Mutating a minibinder against a Streptomyces polyketide cyclase

The target is a polyketide cyclase from Streptomyces.

Target sequence: MSGSIAQGTSQTHGNAHILHFLVRLPKRMEDVWPAVATPEGLSGWCTAVGFLQPRLDGAVSLPELGSGRVTAWDVDRVAEYTLEGGGRLRFHLERDGDTASVLRFTREFRGEGENEAVWRTRFERLIEYLGRG

Starting binder sequence: SMEAAVERAAAQLPPADRAEFREFFNERYGNNPEALERARRHYRGVGFSEEEQPVQIARNLLKRFIDQKEAERQ

Co-folded model of the target and the binder:
């Protein structure tokens, strides 16, 4: 079974934007976790990483999006990055049997930023990235 | 100890929420020793001592619990 983007939506309230994606992945959540929780993983499909301290309140720098703090960290389940002036990225993994998982992704930002199509392309790259391993 | 770290975290909550938090911990980690070991291994790799690892695990879980409770109110 190959991965798929099952759902993608966007909401706008003034200059505040929220994007939601649900992505079905053909790997267990423990095997997906490094893709959303390490510099090597994120830079392989999503965005460049300057540094990441992988713990609650750890520092994080995503040069293309901004710098900030890790605001949630639950190993194999949740990684959330909140950037000063750059909004928030939340990756929430759920188990889907022995061989698959579901990624629930939320992106919040103000003003101009990545639209739904950019993130859809990134998630297509995530699926390819996981297929290589 | 993991038990002591969980009780310290629970103490930060209103008394009415403490039992629910303990059950949240049990569902996530207490009843899942493999998941707990994966979390300990992560924090060990980051450089936390054996004594500090339970503190990080409980702290993160408390944050998740509080966030869920806040979302339910809205």
């Amino acid at each position: 079974m190959s991965g798929s983007i099952a759902q993608g939506t966007s909401q706008t309230h003034g200059n505040a934007h929220i994007l939601h994606f649900l992505v079905r992945l053909p790997k267990r959540m423990e095997d997906v976790w490094p893709a959303v929780a390490t510099p090597e993983g994120l830079s392989g499909w999503c965005t460049a990483v300057g540094f990441l301290q992988p713990r609650l309140d750890g520092a994080v720098s995503l040069p293309e999006l901004g710098s900030g703090r890790v605001t949630a960290w639950d190993v194999d389940r949740v990684a959330e990055y909140t950037l000063e002036g750059g909004g928030r990225l939340r990756f929430h993994l759920e188990r889907d049997g022995d061989t698959a998982s579901v990624l629930r992704f939320t992106r919040e930002f103000r003003g101009e930023g990545e639209n739904e199509a950019v993130w859809r392309t990134r998630f297509e790259r995530l699926i390819e990235y996981l297929g290589r391993g | 100890s993991m038990e002591a770290a969980v009780e310290r975290a629970a103490a930060q909550l209103p008394p009415a929420d403490r039992a629910e938090f303990r059950e949240f911990f049990n569902e996530r980690y207490g009843n899942n020793p493999e998941a707990l070991e994966r979390a300990r291994r992560h924090y060990r790799g980051v450089g936390f001592s054996e004594e500090e690892q339970p503190v990080q695990i409980a702290r993160n879980l408390l944050k998740r619990f509080i966030d869920q409770k806040e979302a339910e109110r809205q």

Every structure and outcome here is a computed prediction, and none has been measured in an experiment.

Q: Is the predicted effect of the binder mutation p.Arg38Tyr on affinity enhancing, neutral or detrimental?

A: Strongly detrimental. In the starting binder, our first working design, Arg38 sits in helix 3, lies against the target's Glu30 and Asp76, and forms a salt bridge with Asp76. Tyrosine puts a rigid, uncharged ring beside these acids. The variant cannot be placed reliably on the target, so its contacts are unknown, but losing the charge pairing is a plausible cause.

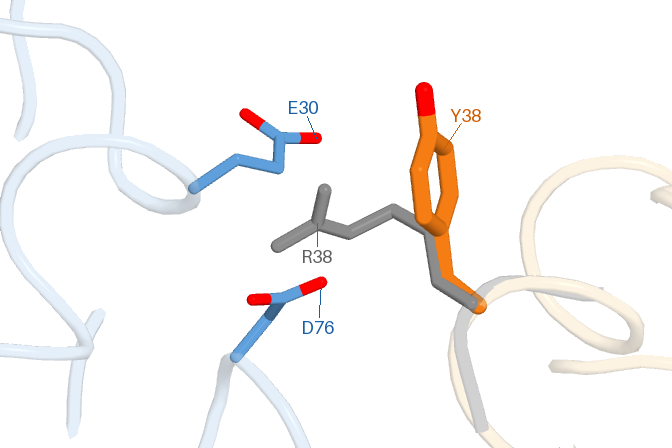
Close-up of p.Arg38Tyr laid onto the earlier pose near the target's Glu30 and Asp76, with the old side chain gray, the new one orange and target residues blue. Only one of the repeated predictions is pictured each time, with dashes for its possible hydrogen bonds; the text counts only contacts that most of the models share.

Q: Is the p.Arg38Ala variant predicted to be a stronger binder?

A: No, it is predicted to be weaker. Alanine only grazes the target's Val75 and Asp76, with no salt bridge, and the binder's Lys63 also loses its packing against the target's Leu56. So small a side chain is unlikely to clash, which suggests that arginine's reach and charge are useful in themselves.

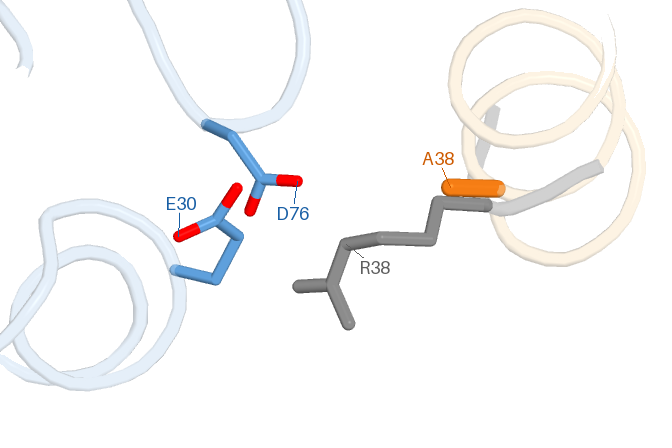
The mutation p.Arg38Ala beside the target's Glu30 and Asp76.

Q: If we introduce p.Tyr29Phe and p.Arg38Gln together, should we expect the binder to improve?

A: No, expect a steep decline, with no trustworthy pose. Phenylalanine lacks the hydroxyl with which Tyr29, in helix 2, hydrogen bonds to the target's Asp74. Glutamine is polar but cannot form a salt bridge with Asp76. Both mutations remove a partner for a target acid, and their effects cannot be separated.

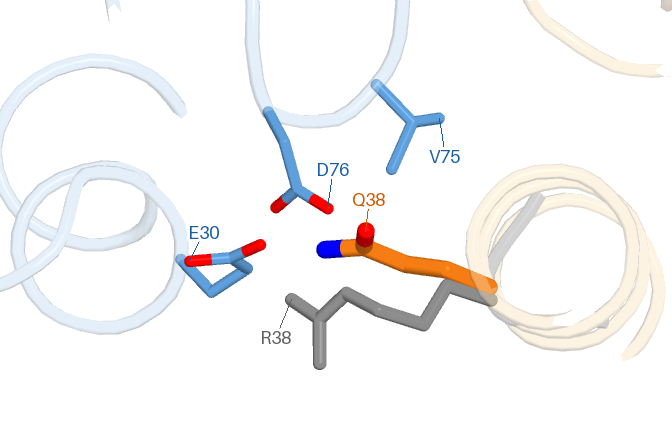
The mutation p.Arg38Gln laid onto the earlier pose, with the target's Glu30, Val75 and Asp76.

Q: How should we classify the modelled effect of p.Gln56Glu on affinity?

A: Strongly enhancing, and this becomes the working design. The binder's Gln56, in helix 4, has no lasting contact with the target, while glutamate brushes the loop residues Arg55 and Leu56. A negative charge near the target's Arg55 may be favorable, although no salt bridge appears. Elsewhere, the binder's Arg64 is no longer close to the like charge of the target's Arg77. These modest changes do not fully explain so large a gain.

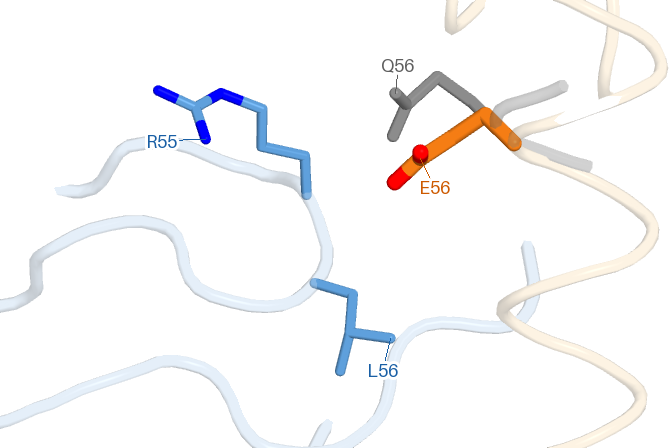
The binder mutation p.Gln56Glu next to the target's Arg55 and Leu56.

Q: Does combining p.Phe48Leu with p.Arg59His give a stronger predicted binder?

A: No, it is predicted to bind about as well. The binder's loop residue Phe48 rests on the target's Arg55, which leucine hardly reaches. Arg59, in helix 4, packs against the target's Leu56, hydrogen bonds to its backbone and forms a salt bridge with Asp57; histidine keeps only a light touch on Leu56. Meanwhile, the binder's Glu56 gains a salt bridge with Arg55, which may offset the losses. Neither mutation is kept.

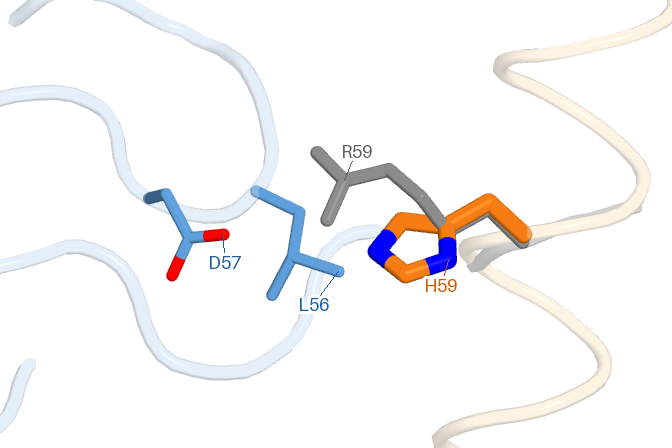
The mutation p.Arg59His with the target's Leu56 and Asp57.

Q: Should we expect an improvement from p.Arg38His?

A: No, expect a large decline. Histidine hydrogen bonds to the target's Asp76 but gives up the salt bridge and the packing against Glu30. The binder's Ala39 also loses its packing on Val75, while Arg64 gains a hydrogen bond to the target's His92 and again sits near Arg77. Histidine is shorter than arginine and mostly uncharged, so this result, like the earlier ones at position 38, points to a need for a long, positive side chain.

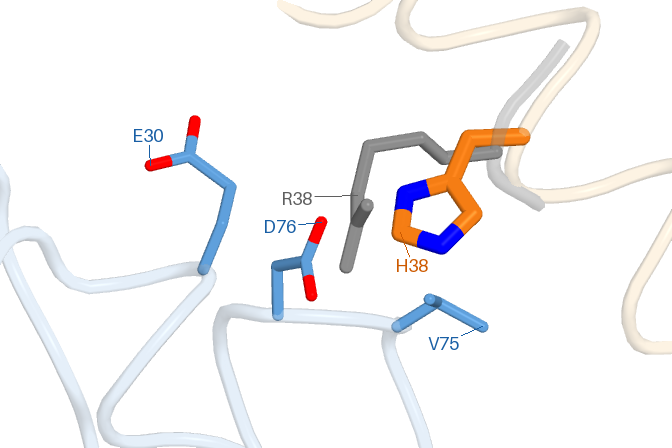
The mutation p.Arg38His with the target's Glu30, Val75 and Asp76.

Q: Are p.Asn60Phe and p.Arg64Tyr together predicted to be enhancing, neutral or detrimental?

A: Strongly detrimental. Both positions are in helix 4. Phenylalanine keeps Asn60's packing on the target's Leu56 and Trp73 and extends it to Ala72 and Asp74. Tyrosine, however, loses Arg64's salt bridge with Asp74 and its packing on Asp74 and Val78, only skimming Arg77, Arg90 and His92. The binder's Val46 now rests on Pro54, and its Arg59 comes near the like-charged Arg55. The added packing does not rescue the design; the lost salt bridge is a reasonable suspect, though neither mutation is isolated.

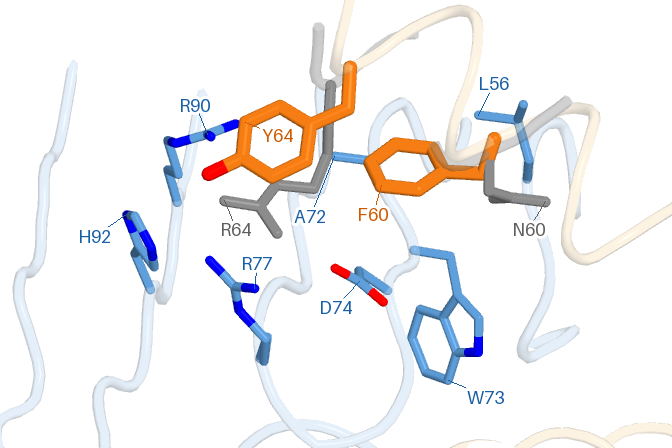
The mutations p.Asn60Phe and p.Arg64Tyr among the target's Leu56, Ala72, Trp73, Asp74, Arg77, Arg90 and His92.

Q: Is the p.Arg28Lys variant modelled as a stronger binder?

A: No, it is modelled as weaker. Arg28, in helix 2, forms a salt bridge with the target's Asp74 and a hydrogen bond to the backbone of Val75, while lying against Arg77. Lysine loses both polar interactions but stays beside Arg77's positive charge, and new packing of the binder's Tyr43 on Val75 does not make up the difference. Charge alone seems insufficient here: arginine's broad guanidinium group can probably reach both partners at once.

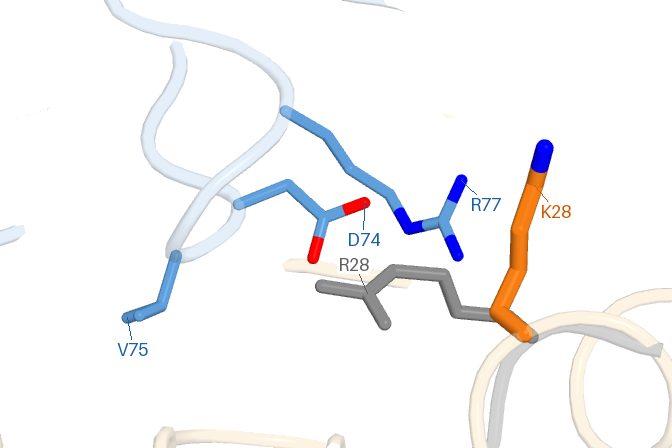
The mutation p.Arg28Lys with the target's Asp74, Val75 and Arg77.

Q: If we introduce p.Val46Leu and p.Asn60Asp, should the binder improve?

A: Yes, an improvement is expected, and both mutations join the working design. Val46, in helix 3, only brushes the target's Pro54 and Arg55, whereas the longer leucine settles against the nonpolar ring of Pro54. Aspartate at 60 keeps the packing on Trp73 but loses that on Leu56. The better fit at Pro54 is an appealing explanation, but the credit belongs to the pair.

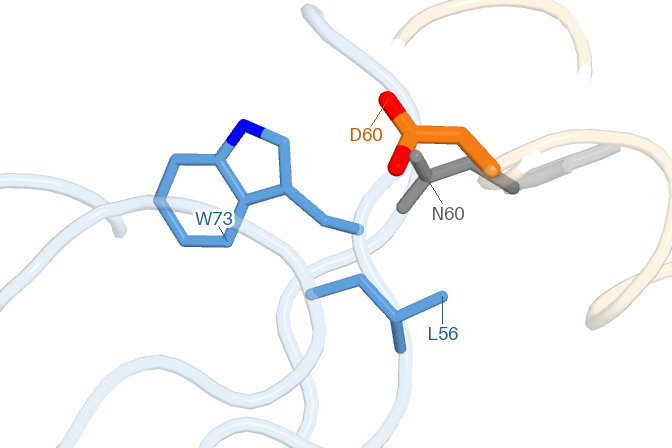
The mutation p.Asn60Asp with the target's Leu56 and Trp73.

Q: How do p.Arg28His and p.Leu46Lys together affect predicted affinity?

A: They are strongly detrimental, and the model finds no dependable pose. Histidine is probably too short to reproduce Arg28's bonds to the target's Asp74 and Val75. Lysine brings a charge to where leucine meets Pro54, not far from the target's positive Arg55. Either change could contribute.

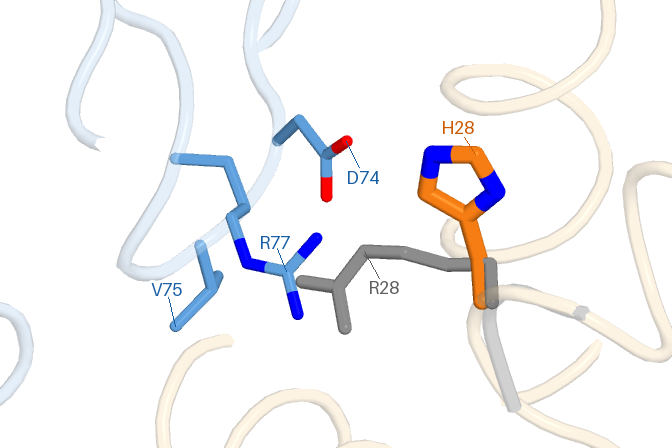
The mutation p.Arg28His laid onto the earlier pose, with the target's Asp74, Val75 and Arg77.

Q: Is p.Phe48Leu on its own predicted to make a stronger binder?

A: No, it should bind about as well, and the working design stays as it is. Phenylalanine's packing against the target's Arg55 again shrinks to a glancing contact. With no second mutation to mask the effect, this suggests that the aromatic contact contributes little.

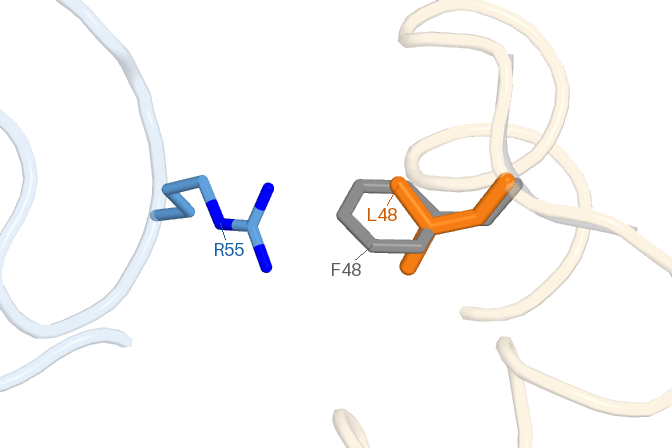
The mutation p.Phe48Leu beside the target's Arg55.

Q: Would we expect p.Ala39Leu to improve the binder?

A: No, expect a sharp decline. Ala39, in helix 3, sits directly against the target's Val75. Leucine might seem a good partner for valine, but the variant has no reliable placement on the target. The likely reason is that there is too little room for a larger side chain.

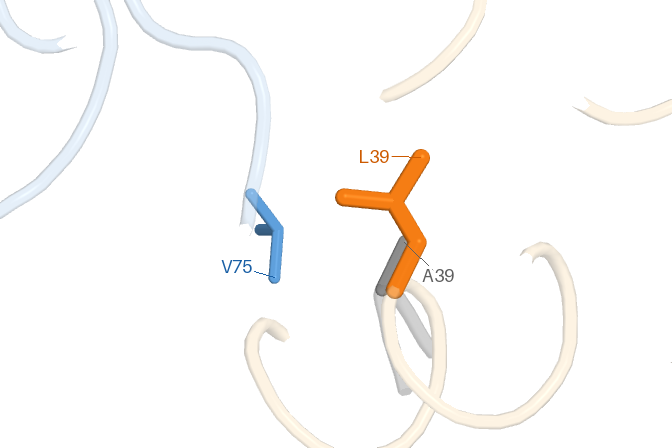
The mutation p.Ala39Leu laid onto the earlier pose beside the target's Val75.

Q: Do p.Arg28Ser and p.Leu46Met together count as enhancing, neutral or detrimental in the prediction?

A: Strongly detrimental, and the binder adopts a different pose. Serine makes no persistent contact, abandoning Arg28's interactions with the target's Asp74, Val75 and Arg77. Residue 46 leaves Pro54; as methionine, it lies against Gln11 and makes a backbone hydrogen bond with Thr9. Those contacts belong to the new pose and say little about methionine at the original site. Losing Arg28 may be what unseats the binder, but the pair does not prove it.

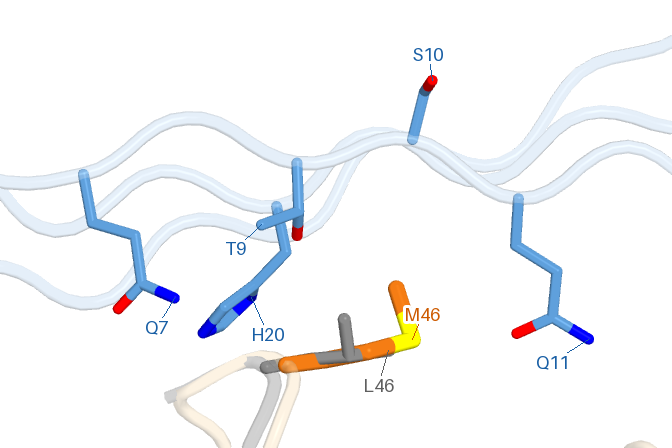
The mutation p.Leu46Met, with the old binder laid onto the new pose near the target's Gln7, Thr9, Ser10, Gln11 and His20.

Q: Is the variant with p.Lys63Met and p.Arg64Ser expected to bind more strongly?

A: No, it is expected to bind more weakly. Lys63, in helix 4, packs on the target's Leu56 and hydrogen bonds to the backbone of Thr71. Methionine has no amine for that bond and only grazes Leu56. Serine hydrogen bonds to Asp74 but lacks Arg64's salt bridge and its packing on Asp74 and Val78. The binder's Arg28 also loses its bond to the Val75 backbone, so the cost may be spread over several positions.

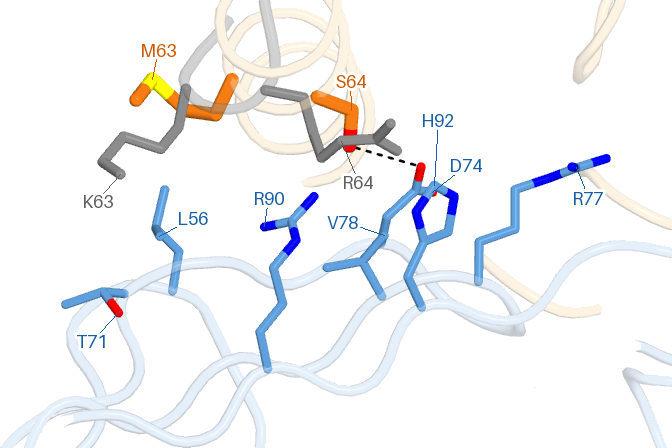
The mutations p.Lys63Met and p.Arg64Ser among the target's Leu56, Thr71, Asp74, Arg77, Val78, Arg90 and His92.

Q: If we introduce p.Arg59Leu, should we expect an improvement?

A: No, expect no meaningful change, and arginine stays. Leucine gives up the salt bridge with the target's Asp57 and makes only slight contact with Leu56. Together with the earlier histidine design, this suggests that this salt bridge is dispensable, perhaps because water competes well for both charges.

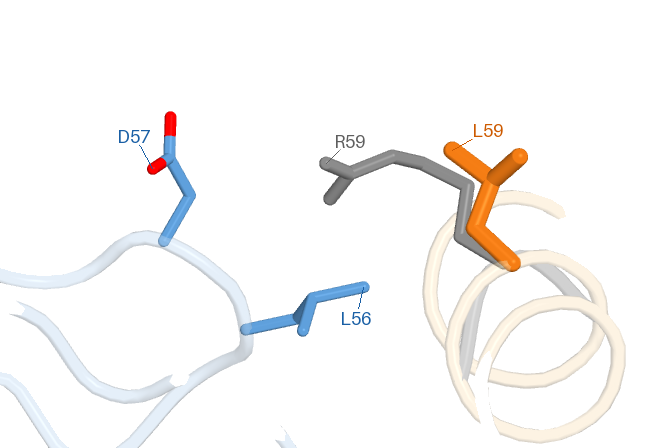
The mutation p.Arg59Leu with the target's Leu56 and Asp57.

Q: Which class does p.Phe48Tyr fall into for modelled affinity?

A: Neutral, so it is not carried forward. Tyrosine retains an aromatic ring, yet it has only marginal contact with the target's Arg55, and its hydroxyl finds no partner there. As with leucine, loosening this contact appears to cost little.

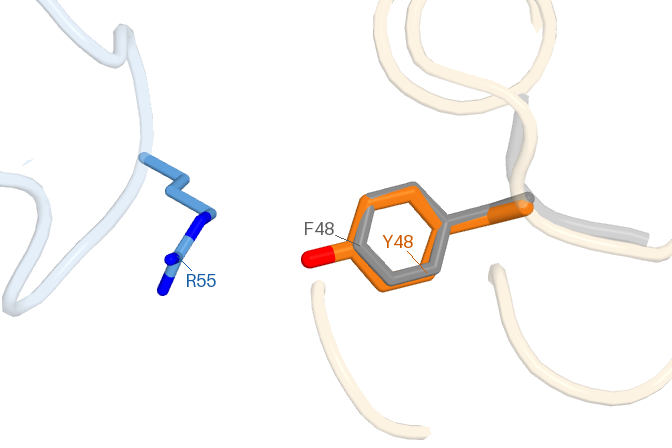
The mutation p.Phe48Tyr beside the target's Arg55.

Q: Is the p.Ala39Gly variant a stronger binder in the prediction?

A: No, it is predicted to bind about as well, and alanine is retained. Removing the methyl group leaves just a faint contact with the target's Val75. Set beside the leucine result, this suggests that staying small matters more at position 39 than the packing itself.

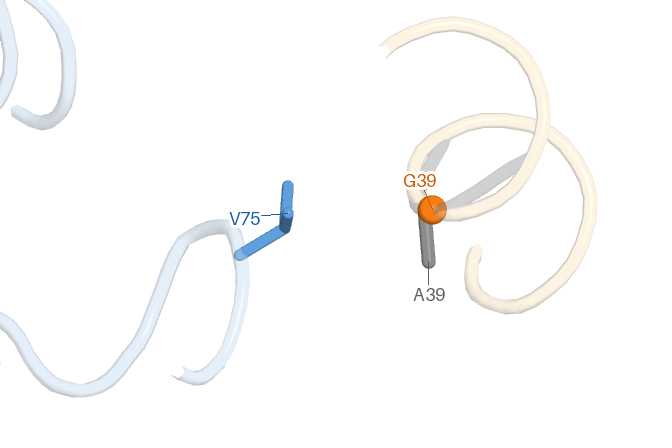
The mutation p.Ala39Gly beside the target's Val75.

Q: Should p.Asn31Gly with p.Lys63Arg be expected to improve the binder?

A: No, little change is expected, and neither is kept. Position 31, in helix 2, has no sustained target contact as either asparagine or glycine. Arginine at 63 preserves the packing on the target's Leu56 but loses the hydrogen bond to the Thr71 backbone. That bond therefore looks optional, at least while a long, positive side chain still lies against Leu56.

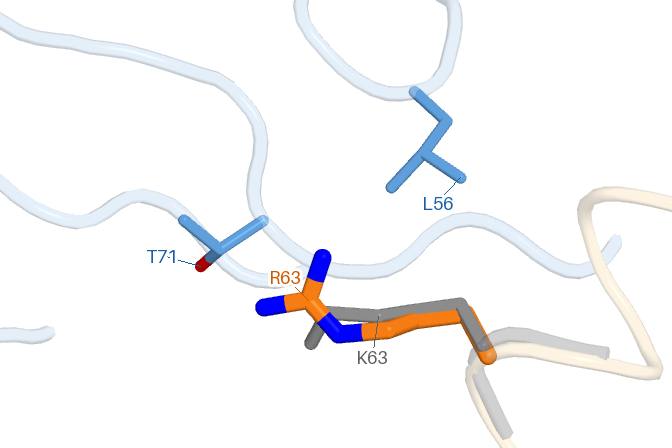
The mutation p.Lys63Arg with the target's Leu56 and Thr71.

Q: Is p.Asp60Thr predicted to be enhancing, neutral or detrimental for affinity?

A: Neutral, so aspartate remains. Asp60 packs against the target's Trp73, whereas threonine packs against Leu56 and hydrogen bonds to the Trp73 backbone. The exchange seems to be even, implying that position 60 does not need a negative charge.

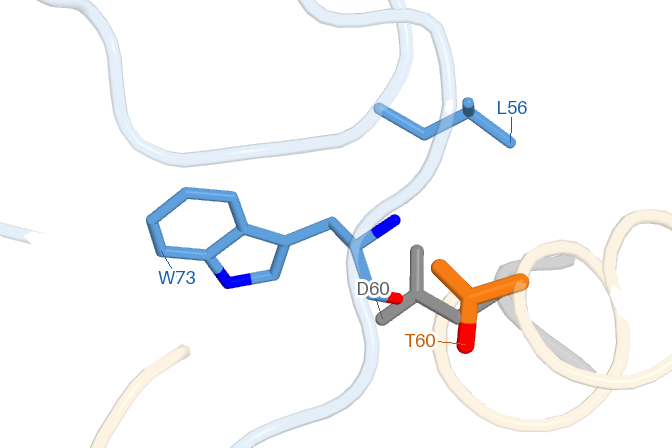
The mutation p.Asp60Thr with the target's Leu56 and Trp73.

The best design overall carries p.Val46Leu, p.Gln56Glu and p.Asn60Asp. It is predicted to be far better than the starting binder, and its interface is modelled with confidence.

Final binder sequence: SMEAAVERAAAQLPPADRAEFREFFNERYGNNPEALERARRHYRGLGFSEEEQPVEIARDLLKRFIDQKEAERQ

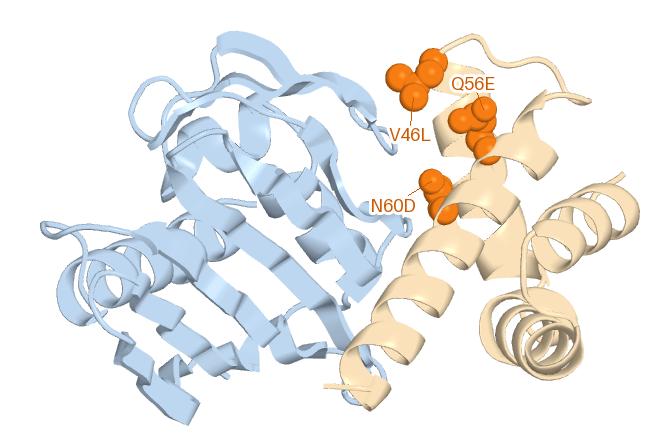
The whole final complex, with the target pale blue, the binder pale orange and the side chains that differ from the start shown as orange spheres.

For this target, the predictions favor arginines that reach its acidic residues. The binder's Arg38 pairs with Asp76 and lies against Glu30, while Arg28 joins Asp74 to the Val75 backbone, a job that even lysine does less well. Arg64 also pairs with Asp74 and looks worth keeping, although it was only changed alongside other residues. The binder's His42 nestles against Pro54, Trp73 and Val75, with hydrogen bonds to Trp73 and the Pro54 backbone, but its importance was never tested by mutation.

Around these positions, the predictions favor a small residue at binder position 39 facing Val75, glutamate at 56 near the target's Arg55, and leucine at 46 on Pro54 together with a small polar residue at 60 by Trp73. Lysine or arginine appears to suit position 63, and positions 48 and 59 tolerate the substitutions tried. The changes to avoid are bulk at 39, replacing Arg28 or Arg38, and trading the polar residues at 60 and 64 for a pair of aromatic rings.